The surface this nanobody covers is made mostly of loops, with a few strand residues alongside, and it mixes charged, polar and hydrophobic side chains. It belongs to a cupin domain-containing protein from Pseudomonadota. All structures here are computed, and every verdict on binding comes from a prediction about the interface, not a measurement.

Target sequence: MDRLSIAGALGTLTDSGESYKRLLEKADFDVGMYKPGEIDDQTPHIRDEIYIVASGTGTFFCAGERQEFGPGDVFYVAAGVEHRFETFSNDFATWVVFLGART

Starting nanobody: QVQLQESGGGLVQAGGSLRLSCAASGSLSSKYIMGWYRQAPGKEREQVAGILDPDRTFYADSVKGRFTISRDNDTVYLQMNSLKPEDTAVYYCAAYDEDEVFSISDIDYWGQGTQVTVSS

Numbering runs sequentially along each chain, without an antibody scheme. Each variant makes one substitution in the nanobody and is compared with the incumbent, the best design so far.

## Variant 1

Nanobody E98, in CDR3, touches target I46 and hydrogen-bonds to its backbone. What does E98W do?

Prediction: The variant scores above the starting design and becomes the incumbent. The hydrogen bond goes, but tryptophan lies against target I46, R47 and R102, while nanobody D99 gains a salt bridge to target R22. A broad ring probably suits the isoleucine and the long arginine side chains.

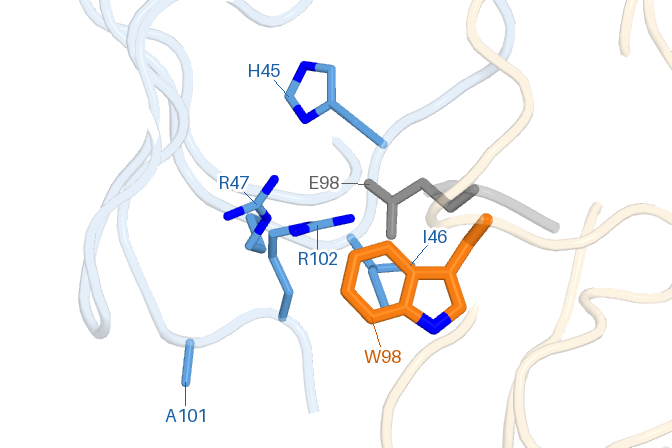
E98W beside target I46, R47 and R102, with the old side chain gray, the new one orange and target residues blue. Only one of the repeated predictions is pictured each time, with dashes for its possible hydrogen bonds; the description keeps to bonds found in a majority of the models.

## Variant 2

D55, in CDR2, has no lasting contact with the target. How does D55E fare?

Prediction: It scores level with the incumbent, which stays. Glutamate makes no steady contact either, so lengthening the acid seems to matter little.

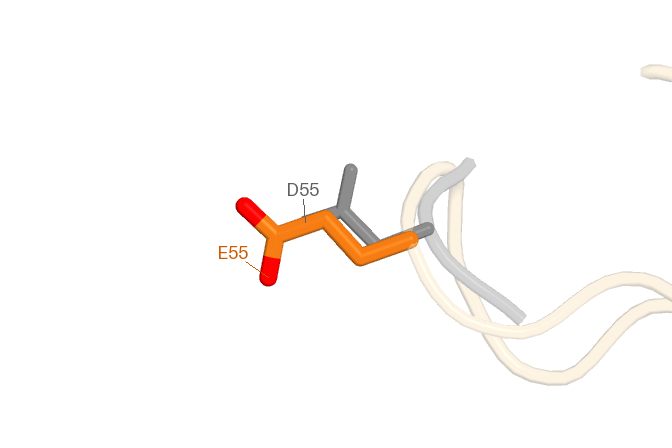
D55E, with no target residue near enough to draw.

## Variant 3

The ring of CDR3 residue Y96 rests against target T43. What follows from Y96L?

Prediction: The substitution is predicted to be severely damaging and is dropped. No reliable binding arrangement emerges, so contacts cannot explain the loss. The ring may support both the target loop and CDR3 itself.

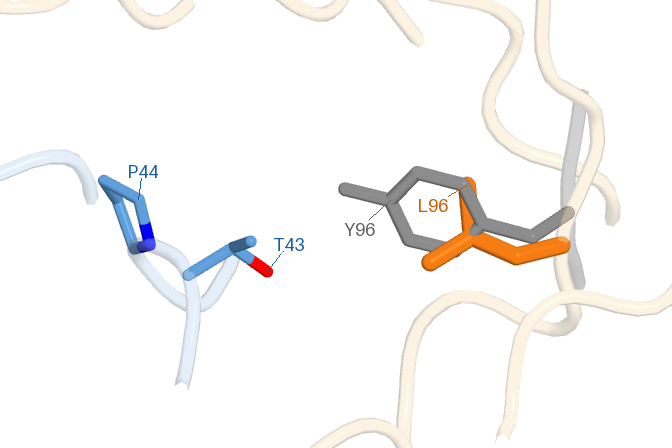
Y96L near target T43 and P44.

## Variant 4

V101, in CDR3, only grazes target T43. What is the effect of V101R?

Prediction: This variant scores far below the incumbent. Arginine merely brushes target T43 and H45. Although nanobody E100 gains a salt bridge to target R47, nanobody Y96 loses target T43 and framework Q47 shifts from target P44 to T43. The long, charged side chain may disturb how the loop sits.

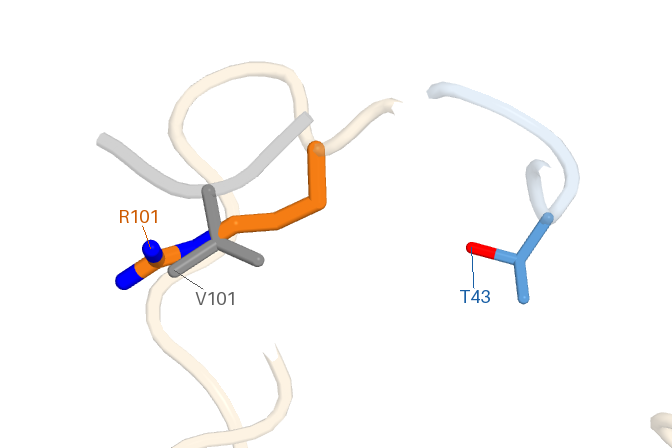
V101R near target T43.

## Variant 5

Nanobody W98 lies against target I46, R47 and R102. How does W98I compare?

Prediction: It scores below the incumbent, so tryptophan stays. Isoleucine reaches only target I46, and the salt bridge from nanobody D99 to target R22 disappears. Hydrophobicity alone seems insufficient without the ring's breadth.

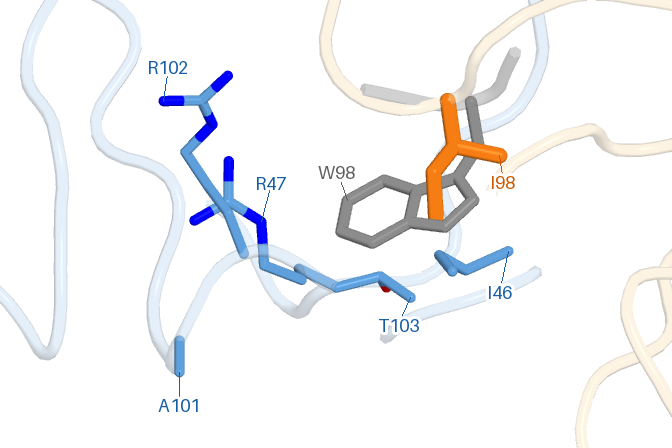
W98I among target I46, R47 and R102.

## Variant 6

CDR3 residue F102 nestles among target Y20, Y34, Q42 and F98, and its backbone hydrogen-bonds to target T43. What happens with F102Q?

Prediction: Heavy damage is predicted, and the substitution is discarded. Glutamine keeps target Y20 and the backbone pairing with T43, and adds a hydrogen bond to H45, but loses Y34, Q42 and F98. A polar amide probably fills this aromatic pocket poorly.

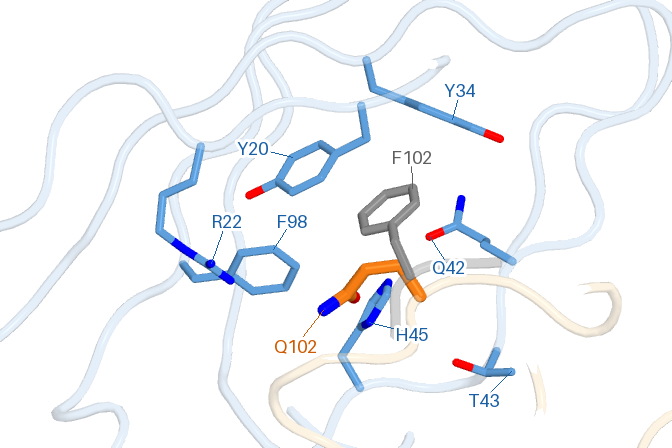
F102Q with target Y20, Y34, Q42, T43, H45 and F98.

## Variant 7

I107, in CDR3, leans on target T43. Where does I107R land?

Prediction: The variant scores below the incumbent and is set aside. Arginine hydrogen-bonds to target T43, but nanobody Y96 loses that residue and nanobody Q47 loses target P44. The new bond apparently does not repay the disrupted packing.

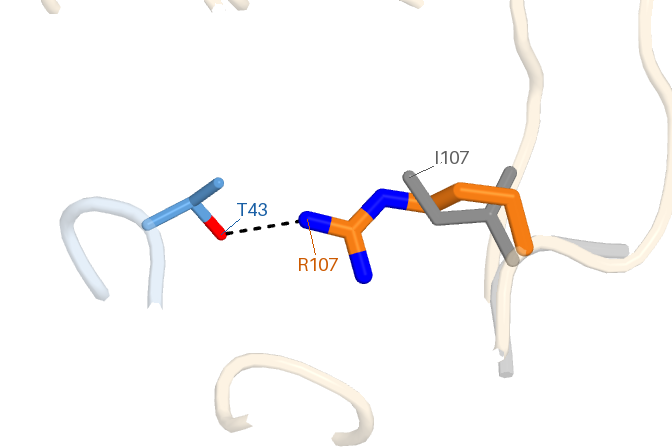
I107R beside target T43.

## Variant 8

CDR3 residue S105 makes only slight contact with target D41. What does S105Y bring?

Prediction: It scores far below the incumbent, and serine stays. Tyrosine settles against target D41, but nanobody F102 loses its backbone hydrogen bonds to target T43. The added bulk may push CDR3 out of register.

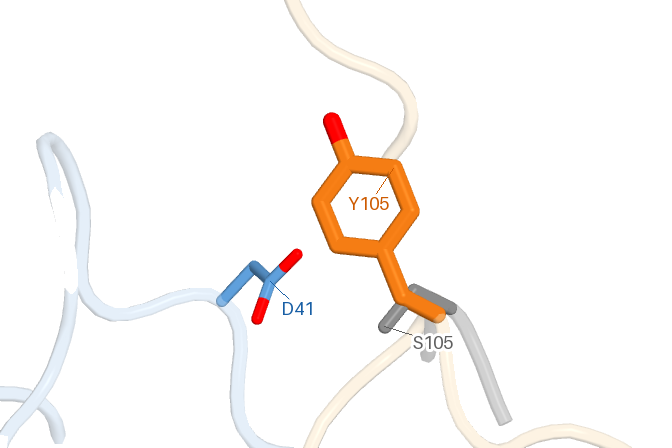
S105Y beside target D41.

## Variant 9

Nanobody F102 contacts target Y20, Y34, Q42 and F98, with backbone bonds to T43. How does F102R fare?

Prediction: Arginine is predicted to be damaging, though less so than glutamine, and is not kept. It retains only target Y20 and the backbone pairing with T43. Length evidently does not replace a ring in this pocket.

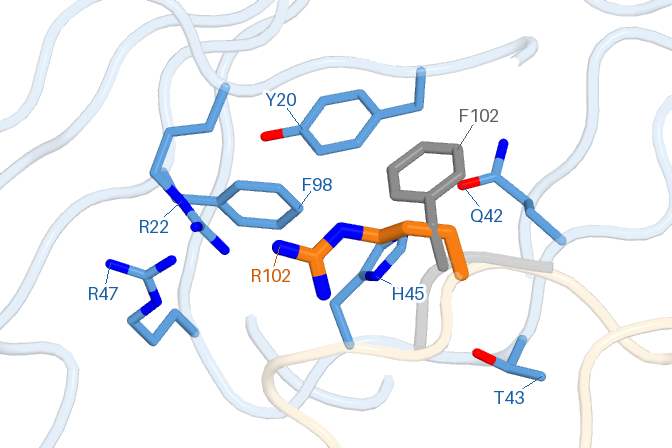
F102R with target Y20, Q42, T43 and F98.

## Variant 10

Nanobody F102 still occupies the pocket lined by target Y20, Y34, Q42 and F98. What comes of F102Y?

Prediction: The substitution is predicted to be tolerated, with no clear gain, so phenylalanine remains. Tyrosine preserves the pocket contacts and backbone bonds, touches target H45 and hydrogen-bonds to Q42. The ring appears to matter, and the hydroxyl to be optional.

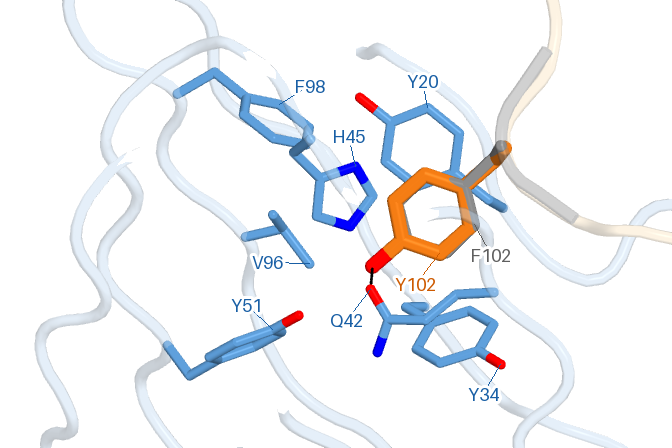
F102Y with target Y20, Y34, Q42, H45 and F98.

## Variant 11

L52, in CDR2, lightly brushes target I46. What is the effect of L52K?

Prediction: The variant scores far below the incumbent, and no dependable arrangement of the complex is found. So slight a contact does not explain the loss, though a charge may be unwelcome beside the hydrophobic target I46.

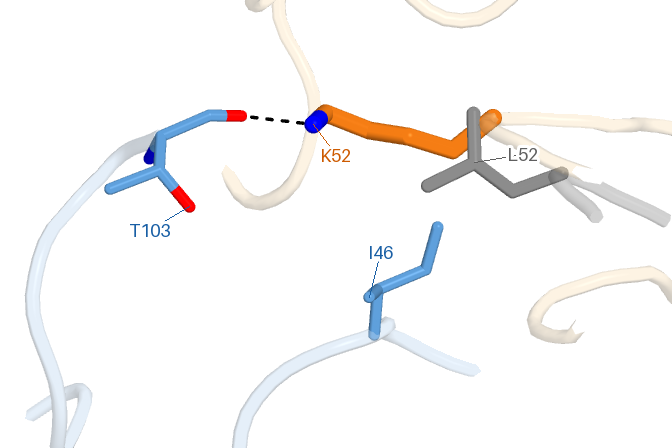
L52K near target I46 and T103.

## Variant 12

CDR3 residue D99 forms salt bridges with target R22 and R102, lies against R102 and makes a backbone hydrogen bond to R22. What does D99T do?

Prediction: The substitution is predicted to be advantageous and joins E98W in the incumbent. Threonine gives up the salt bridges but stays against target R102 and makes a backbone hydrogen bond to it. Nanobody E100 now pairs with target R102, and nanobody W98 reaches target T103. A small, uncharged, branched residue may seat the loop better.

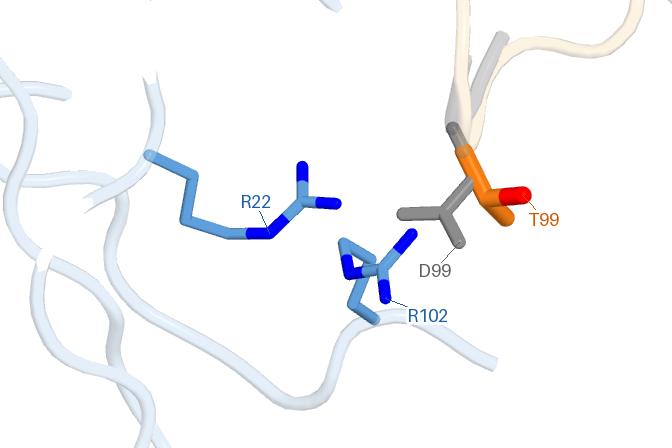
D99T beside target R22 and R102.

## Variant 13

Nanobody T99 touches target R102 and hydrogen-bonds to it through the backbone. How does T99V compare?

Prediction: The two score about alike, and threonine stays. Valine still touches target R102, while its backbone bond moves to R22 and nanobody E100 loses its salt bridge. Shape therefore seems more important than either the hydroxyl or that bridge.

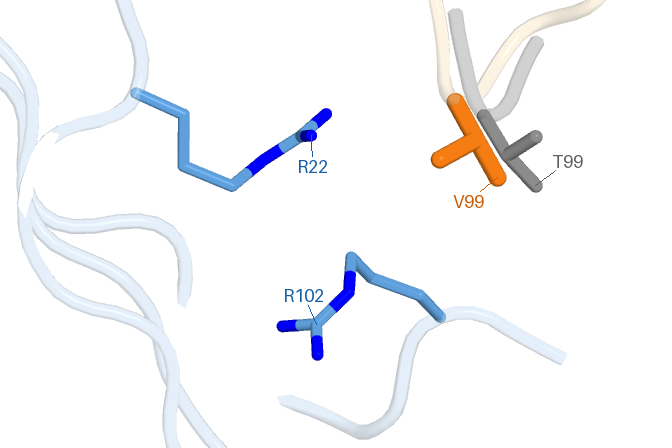
T99V beside target R22 and R102.

## Variant 14

F58, in CDR2, sits against target P44, I46 and G80. What follows from F58Y?

Prediction: This variant scores above the incumbent and replaces it. Tyrosine keeps target P44 and G80, while nanobody I33 and R56 take over contact with I46. The hydroxyl has no evident hydrogen-bond partner on the target, so the gain may come from this repacking.

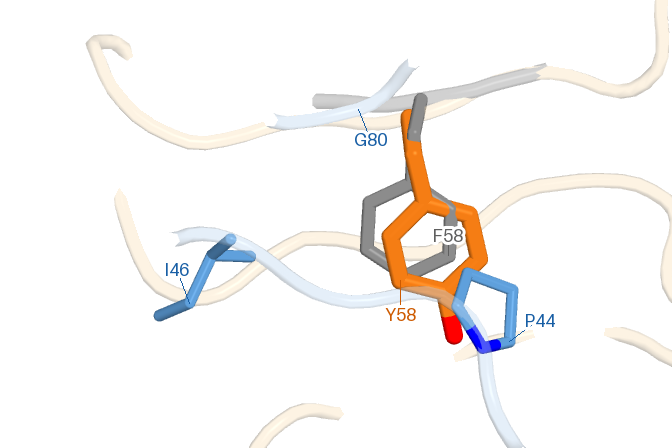
F58Y with target P44, I46 and G80.

## Variant 15

CDR3 residue S103 hydrogen-bonds to target D41. Where does S103R land?

Prediction: It scores on a par with the incumbent and is not adopted. Arginine forms a salt bridge with target D41 and a hydrogen bond with S19, touching both. These additions may be offset by the cost of ordering and desolvating a long, charged side chain.

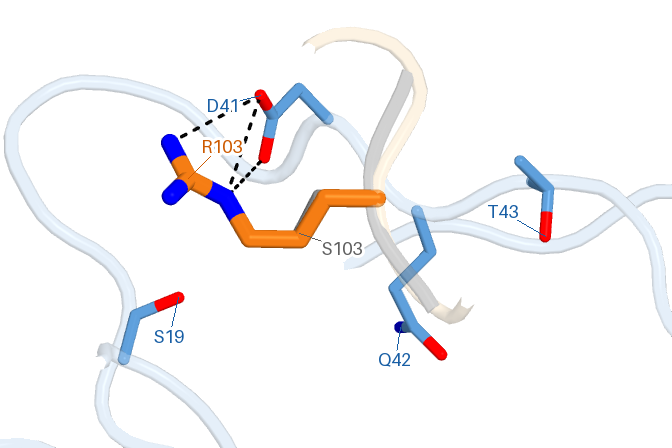
S103R with target S19 and D41.

## Variant 16

I33, in CDR1, rests on target I46. What happens with I33L?

Prediction: Leucine is predicted to be tolerated without improving matters, so isoleucine stays. It makes the same contact, suggesting that either aliphatic shape serves.

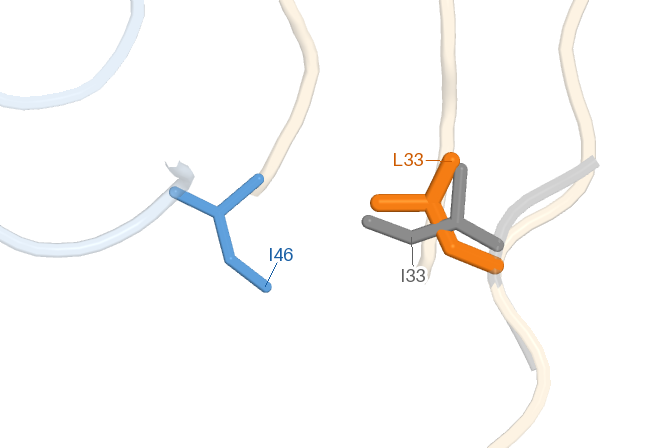
I33L beside target I46.

## Variant 17

CDR2 residue R56 lies along target I46 and hydrogen-bonds to the backbone of target T103. What does R56Y bring?

Prediction: The substitution is predicted to be strongly damaging, and arginine stays. Tyrosine keeps the contact with target I46 but loses the hydrogen bond. Arginine's reach and flexibility probably let it serve both sites.

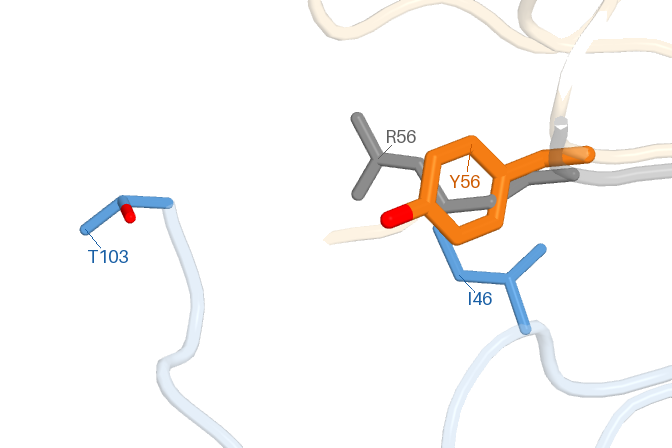
R56Y with target I46 and T103.

## What the target wants

The best design carries F58Y, E98W and D99T. It scores far above the starting nanobody, with a confidently predicted interface.

Final nanobody: QVQLQESGGGLVQAGGSLRLSCAASGSLSSKYIMGWYRQAPGKEREQVAGILDPDRTYYADSVKGRFTISRDNDTVYLQMNSLKPEDTAVYYCAAYDWTEVFSISDIDYWGQGTQVTVSS

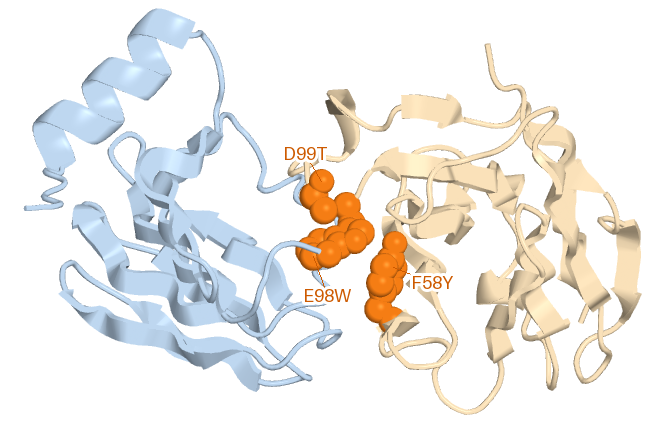
The final complex, with the target pale blue, the nanobody pale orange and the substituted side chains as orange spheres.

The predictions favor a binder that grips the target loop from D41 to I46. Nanobody position 102 needs an aromatic ring, phenylalanine or tyrosine, in the pocket of target Y20, Y34 and F98. Backbone hydrogen bonds from nanobody F102 and I104 to target T43 and D41 accompany it, and nanobody Y96 and I107 are best left against T43.

Beside target R47 and R102, the predictions favor tryptophan at nanobody position 98 and a small branched residue at 99 over the original acids. Around target P44 and I46, they favor nanobody Y58, an aliphatic side chain at 33, leucine at 52 and arginine at 56.

They disfavor positive charge at nanobody positions 52, 101, 102 and 107, a bulky ring at 105 or 56, and loss of the ring at 96, 98 or 102. An added salt bridge or hydrogen bond is not enough to improve predicted binding, especially when it comes at the expense of existing packing.